# Mutating a minibinder against a putative gamma-glutamylcyclotransferase

The target, a putative gamma-glutamylcyclotransferase from Rhodobacterales: MADIFLYGTLCDLELLQICLGRSLDEIDKQPARLDNYSVFWVKGRNFPVIKFVEGASAQGLVLFDLSNDELSRLDFYEGSFNYELRKVSIYIENKQLSDHTNMVEAQVYFNMDEKIEVGDQWSLRNWQAEFGVVSRRVAIEFMQLHNLSDEINLLMEYENIYSRVFKN

The starting binder, 71 residues long: MKSLLRQLIEKHPKALAEHRAAFQRFLDDPDADDEYFLAPEKVQRDDGTYLIIRVVRNSDQEVVEEYEAKI

Predicted structure:
Amino acid sequence: MADIFLYGTLCDLELLQICLGRSLDEIDKQPARLDNYSVFWVKGRNFPVIKFVEGASAQGLVLFDLSNDELSRLDFYEGSFNYELRKVSIYIENKQLSDHTNMVEAQVYFNMDEKIEVGDQWSLRNWQAEFGVVSRRVAIEFMQLHNLSDEINLLMEYENIYSRVFKN
Amino acid sequence: MKSLLRQLIEKHPKALAEHRAAFQRFLDDPDADDEYFLAPEKVQRDDGTYLIIRVVRNSDQEVVEEYEAKI
């Protein structure tokens, strides 16, 4: 039902699988790029934000035909940090296809704080090395709450989980 | 676990009333936040929505208590 372009932490396939709540084996996923954007660390934080940068390109992963439950899970995870979906045009990067093919419409999570300060250019590998283990452990527990979004303070519970997991 | 437990009790006071004494033991335990976390789940059944609250021990991930209420 929905096609989603991912550029940040959810490009970590272990984290993505935790968030979607099922094996990725049957999900159609392809390398892709979004032109005129670049991805940065949020200053002082351990996650990224995508920003318009004329002439740049953001590399990522497009997921095709996500179910309503899968989309709801991603909305839960991303929405807890003030990210919302917006439509964009992306290019699927497949060596078997020419540059003239595979521009498709997808949706991308944008942070709704337009004044968010950015740091260095995003690196998934650096995130995986430094934050990946803790973030995946946090996500396992946090995603248990996905059906309770109307009932609890999600940001407070995310921080409680993170503090406990990081300390241990 | 205490923060989440208090929020769930506040949201569903009637449904969780039968479990309140058990919940109070966790709320009164000074070590509970270090020893356990909650894994709550909303489940749809033929006769309505249920809230399942699992208490999970941090050290071995074992569910040590499970509570169920129709909400």

The site spans helical target residues, including E141, Q144, L145, E157 and R164, and a loop bearing L148, E151 and I152. The binder approaches mainly with its first helix and first strand. All structures and binding effects here are model predictions, and experiments might disagree.

Each mutant is compared with the parent sequence, the best design so far. Mutated positions are always the binder's.

## Q to R at position 7

What does a longer, positive side chain do in the first helix?

Prediction: The mutation is expected to reduce affinity sharply. Q7 rests against target I152 and hydrogen-bonds to E157 and the N153 backbone. The mutant has no reliable pose, but arginine may fit that arrangement poorly despite the nearby acid.

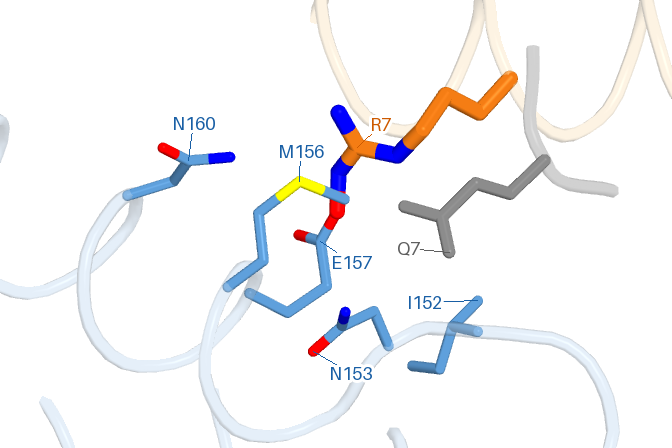
Q to R at position 7 near I152, N153 and E157, with the old side chain gray, the new orange and target residues blue. Throughout, dashed lines are the polar contacts of just the one model drawn; the text counts only contacts that most of the models share.

## S to Q at position 3, L to F at 4, Q to I at 7, L to F at 51

How do these mutations in the first helix and second strand fare?

Prediction: The modelled interaction gets much weaker, and placement becomes uncertain. Binder S3, L4 and Q7 all meet target E157, while L51 only grazes L148. Isoleucine cannot make glutamine's hydrogen bonds, one possible cause among several.

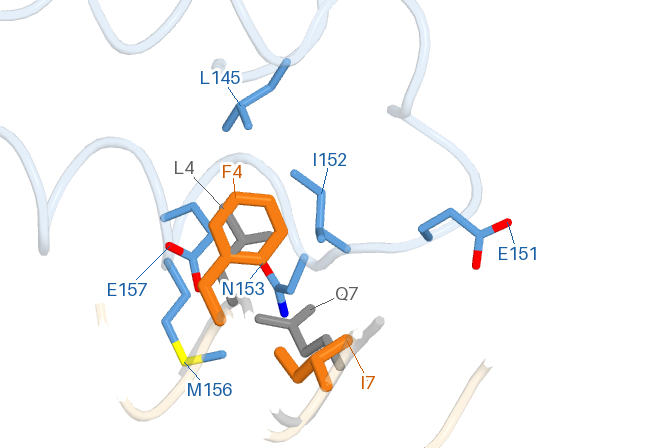
L to F at position 4 and Q to I at 7, near I152 and E157.

## L to F at position 8

What follows from an aromatic ring here in the first helix?

Prediction: The mutation is predicted to be tolerated, without clear gain. L8 skims target E151 and I152, whereas F8 packs against I152. Binder K11 gains a salt bridge to E151, and D33's backbone replaces N58 in bonding to target R164. The parent sequence stays.

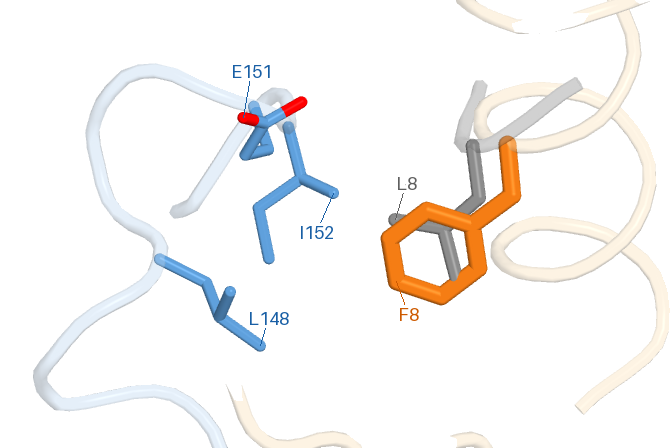
L to F at position 8, near L148, E151 and I152.

## S to E at position 3, L to I at 8, K to G at 11

How does the first helix respond to this combination?

Prediction: Expected affinity falls steeply, and no dependable pose emerges. Glutamate puts a negative charge where S3 bonds to target E157. Glycine removes K11's packing on E151 and may loosen the helix. Either could contribute.

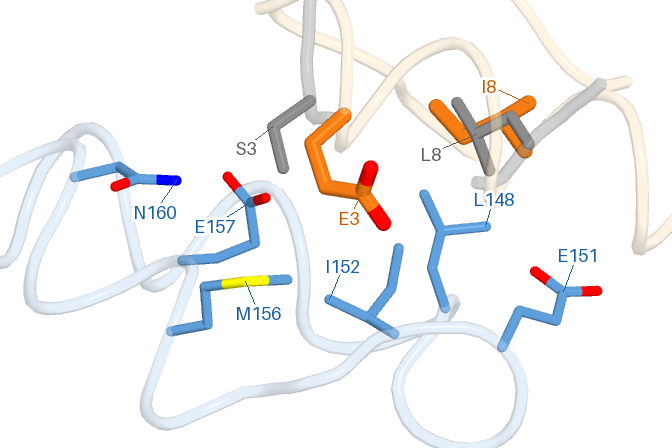
S to E at position 3 and L to I at 8, near I152 and E157.

## L to I at position 4, Q to R at 7, I to L at 52, V to F at 55

What happens when helix and second strand change together?

Prediction: These mutations are expected to reduce affinity, with the pose unresolved. Binder positions 52 and 55 have no stable target contact in the parent sequence. R7, unfavorable alone, is the likeliest cause.

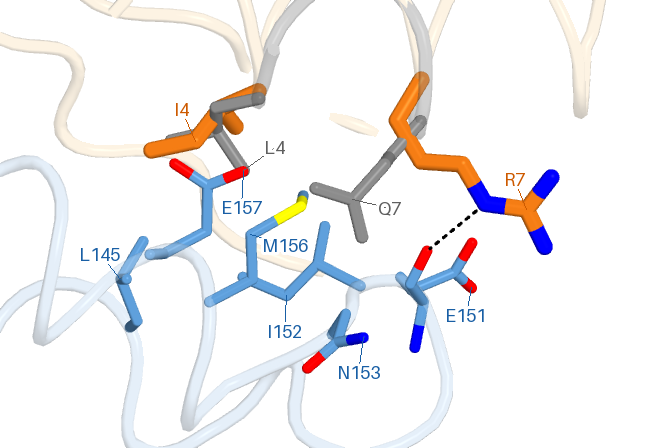
Q to R at position 7 and L to I at 4, near I152 and E157.

## L to R at position 4, A to H at 39, K to H at 42

What do these polar side chains do in the helix and first strand?

Prediction: The set is predicted to be highly damaging, leaving no trustworthy pose. Arginine brings charge to L4's place against target I152 and E157. Histidine, shorter than lysine and mostly neutral, probably cannot maintain K42's salt bridge to E151.

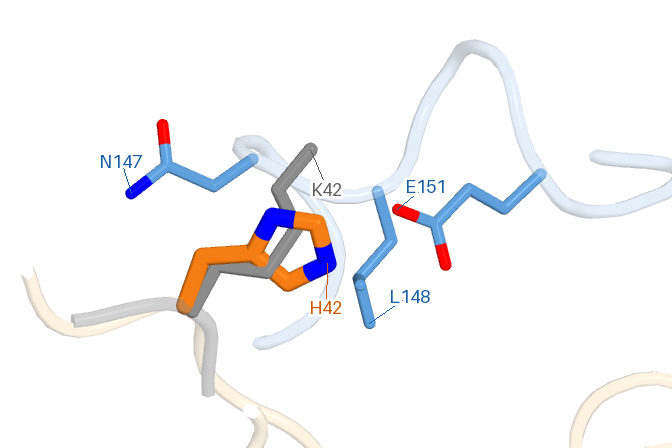
K to H at position 42, overlaid on the parent's pose near L148 and E151.

## Q to M at position 7, L to I at 8, H to F at 12, F to Q at 37

How does this reshuffling of polar and nonpolar residues fare?

Prediction: The modelled interaction gets weaker and cannot be placed confidently. M7 and F12 lack the groups that hydrogen-bond to target N153, E157 and E151, while Q37 removes a ring from E141. The effects cannot be separated.

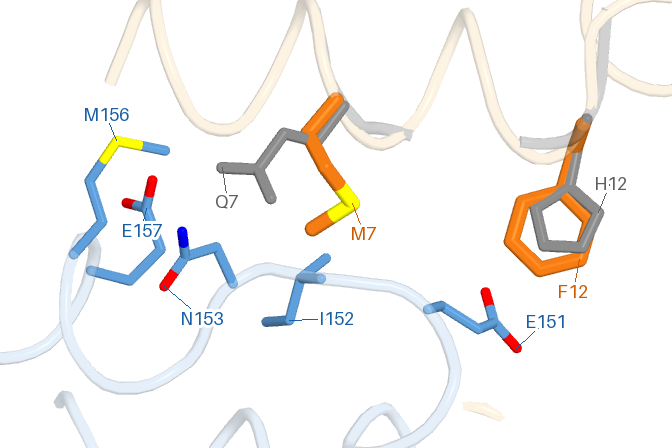
Q to M at position 7 and H to F at 12, overlaid on the parent's pose near E151 and E157.

## Q to M at position 7, K to G at 11, A to Q at 39, I to M at 71

What comes of mutations spread along the chain?

Prediction: Affinity is expected to drop, and the pose is uncertain. Binder A39 and I71 make only glancing contact, so losing Q7's amide and K11's packing on target E151 seems the likelier explanation.

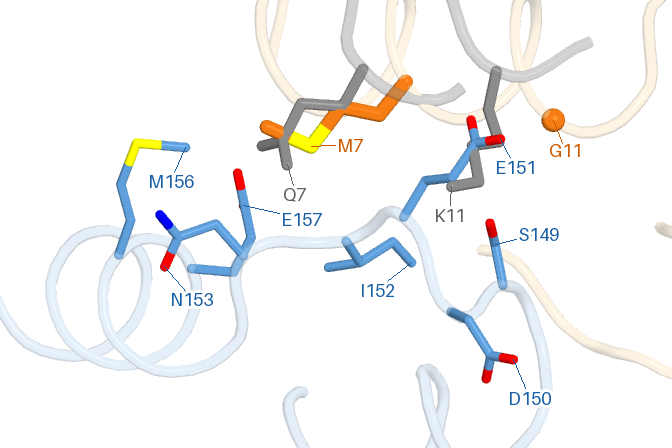
Q to M at position 7 and K to G at 11, near E151, N153 and E157.

## Q to W at position 7, K to R at 11, H to T at 12

How do the first helix and following loop take these mutations?

Prediction: They are predicted to be severely damaging, with no settled pose. R11 keeps the positive charge, but tryptophan may crowd target I152, and threonine may fall short of H12's partner, E151.

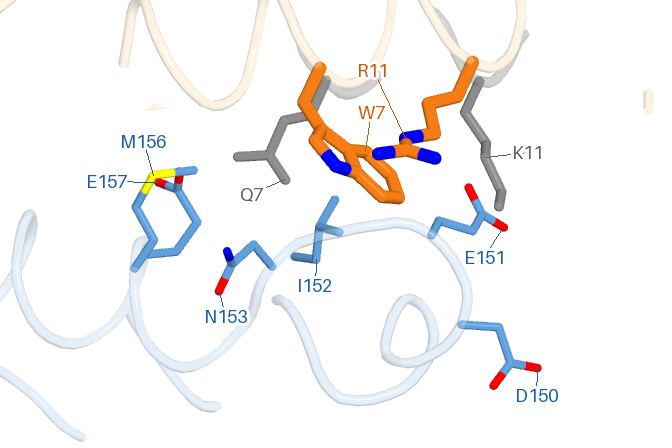
Q to W at position 7 and K to R at 11, overlaid on the parent's pose near E151 and I152.

## S to T at position 3, L to I at 4, K to R at 11, A to S at 39

What do these chemically modest substitutions do?

Prediction: Together they are predicted to be tolerated, and the parent sequence stays. T3 bonds to target N160 as well as E157, and I4 trades I152 for L145. R11 forms a salt bridge with E151 and bonds to D150's backbone, while S39 bonds to Q144. Added contacts evidently need not mean a better design.

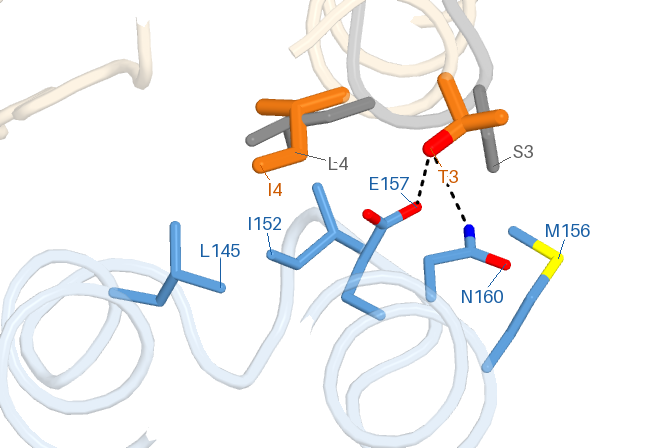
L to I at position 4 and S to T at 3, near L145, E157 and N160.

## D to T at position 33, A to G at 39, K to F at 42, L to K at 51

What is the effect of these loop and strand mutations?

Prediction: The modelled interaction gets far weaker, and its geometry is unclear. Phenylalanine cannot reproduce K42's salt bridge to target E151, K51 puts charge near nonpolar L148, and glycine may destabilize the strand. No single culprit is established.

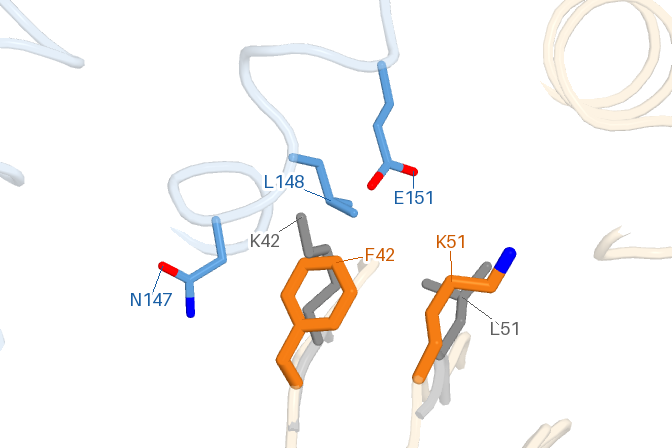
K to F at position 42 and L to K at 51, overlaid on the parent's pose near L148 and E151.

## Q to S at position 7

How does a small polar residue compare with glutamine?

Prediction: Serine is expected to reduce affinity, and it yields no reliable pose. It is probably too short to span target N153 and E157 while covering I152. Together with the arginine result, this suggests that glutamine's particular length and amide matter.

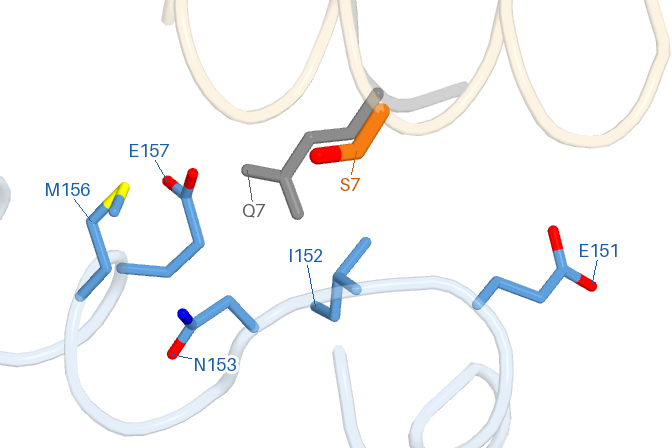
Q to S at position 7, near I152, N153 and E157.

## L to I at position 4, L to I at 8, Q to D at 61, V to P at 63

What happens when helix and third strand change together?

Prediction: This mutant is expected to enhance affinity greatly and becomes the parent sequence. I4 shifts from target I152 to L145 while keeping E157, and I8 only brushes I152. D61 forms a salt bridge with R137, where Q61 had no lasting contact. P63 makes no steady contact.

Binder F37 and A39 now pack against Q144, and D33's backbone takes over from N58 at R164, though K42 leaves L148. The new charge pair is a plausible contributor, but no mutation is isolated.

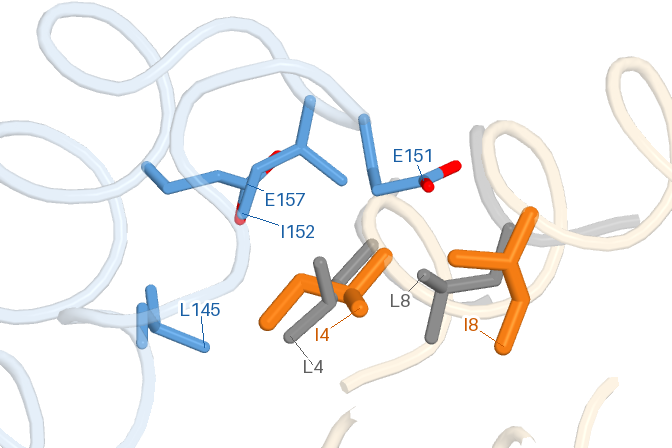
L to I at positions 4 and 8, near L145, I152 and E157.

## F to Y at position 37, A to S at 39, V to I at 56

What do added hydroxyls and an extra carbon do in the strands?

Prediction: The combination is predicted to be advantageous and is carried forward. Y37 preserves the ring against target E141 and Q144, S39 adds a hydrogen bond to Q144's amide, and I56 just reaches Q144. Binder I8 and K42 settle against L148, while K11 loses a bond to D150's backbone. S39 also appeared in a neutral mutant, so the credit remains uncertain.

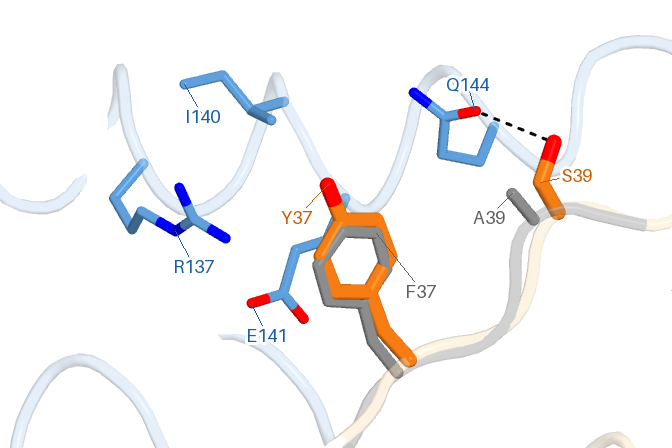
F to Y at position 37 and A to S at 39, near E141 and Q144.

## K to E at position 11

What does reversing this charge in the first helix do?

Prediction: The modelled interaction gets weaker. Binder E11 still lies against target E151, but K42 loses its packing on L148. Repulsion from the acidic D150 and E151 is a reasonable inference.

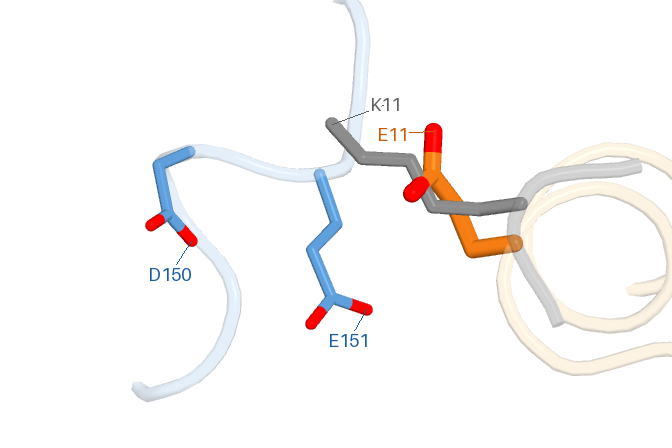
K to E at position 11, near D150 and E151.

## N to I at position 58

How does a nonpolar residue fare in this loop?

Prediction: Isoleucine is expected to enhance affinity and joins the parent sequence. Both N58 and I58 merely graze target R137, E141 and R164, so the contacts do not explain the gain.

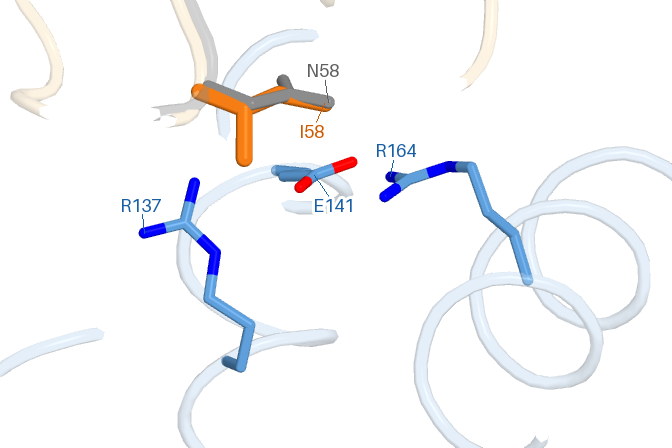
N to I at position 58, near R137, E141 and R164.

## Y to L at position 37

What happens when an aliphatic side chain replaces this ring in the first strand?

Prediction: Leucine is predicted to be strongly damaging. L37 retains target E141 but loses Q144. Binder S39 also stops packing on Q144, and I8 and L51 leave L148. K11 and K42 gain salt bridges to E151 and D150, respectively, which apparently cannot compensate. The ring seems to support packing well beyond itself.

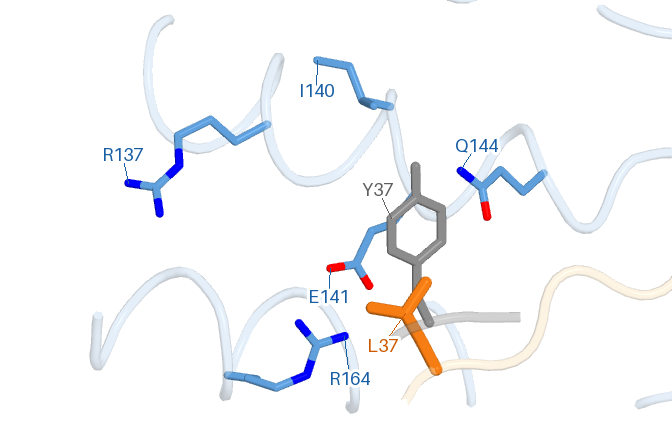
Y to L at position 37, near E141 and Q144.

## D to L at position 34

What does removing this loop's negative side chain do?

Prediction: Expected affinity is essentially unchanged, and the parent sequence keeps D34. Aspartate lightly touches target R164 and N168, whereas leucine packs against R164. That packing may simply offset a lost charge attraction.

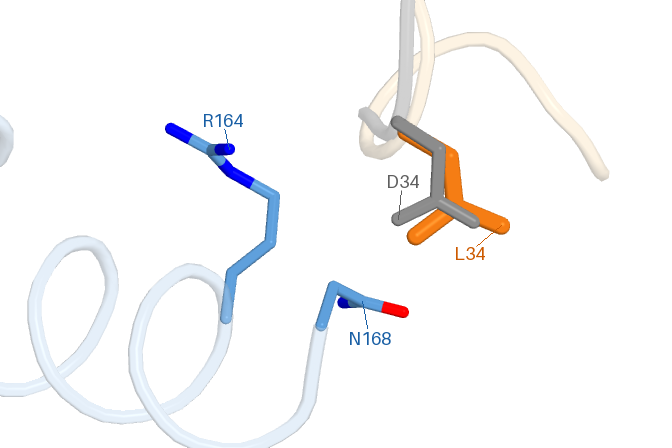
D to L at position 34, near R164 and N168.

## Y to V at position 37, L to Q at 38, I to R at 58

How do these strand and loop mutations fare together?

Prediction: A large loss of affinity is expected, with no convincing pose. Valine removes the ring, as leucine did, and R58 may repel target R137 and R164. Binder L38 only skims Q144, and its role is unresolved.

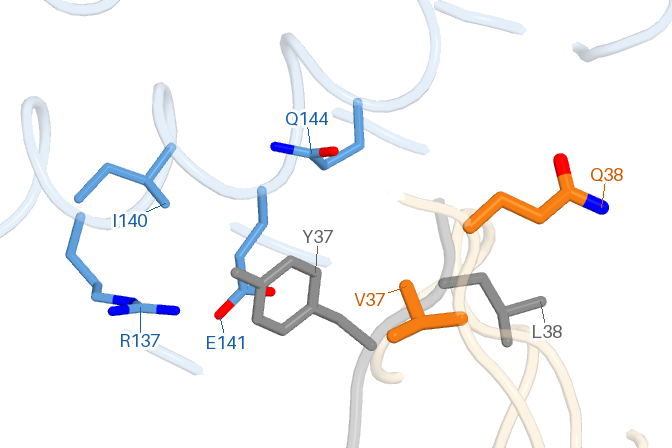
Y to V at position 37 and L to Q at 38, overlaid on the parent's pose near E141 and Q144.

## The final design

The best design overall: MKSILRQIIEKHPKALAEHRAAFQRFLDDPDADDEYYLSPEKVQRDDGTYLIIRVIRISDDEPVEEYEAKI

It carries I4, I8, Y37, S39, I56, I58, D61 and P63. Its interface is modelled confidently, and its predicted binding is much stronger than the starting binder's.

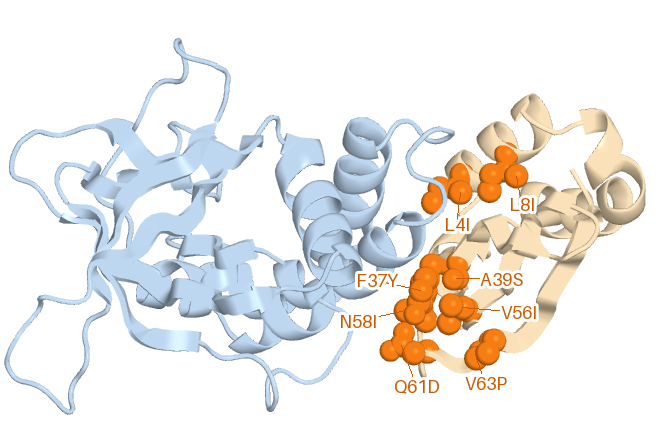
The final complex, with the target pale blue, the binder pale orange and mutated side chains as orange spheres.

## What this target wants from a binder

The predictions most clearly favor glutamine at binder position 7, against target I152, N153 and E157, and an aromatic ring at 37, against E141 and Q144. Every mutant replacing that glutamine or removing that ring fares worse.

They also favor nonpolar residues at 4, 8, 40 and 51, covering target L145 and L148, and small hydroxyl side chains at 3 and 39, bonding to E157 and Q144. K11, H12 and K42 suit the acidic E151, while D61 complements R137. Much of this rests on contacts and combined mutations. Isoleucine at 58 is favored on its own, for unclear reasons.

The predictions argue against negative charge at 11 and, less directly, against it at 3, against glycine at 11 and against losing lysine at 42. Extra contacts bring no expected benefit when they come at the cost of the packing around target Q144 and L148.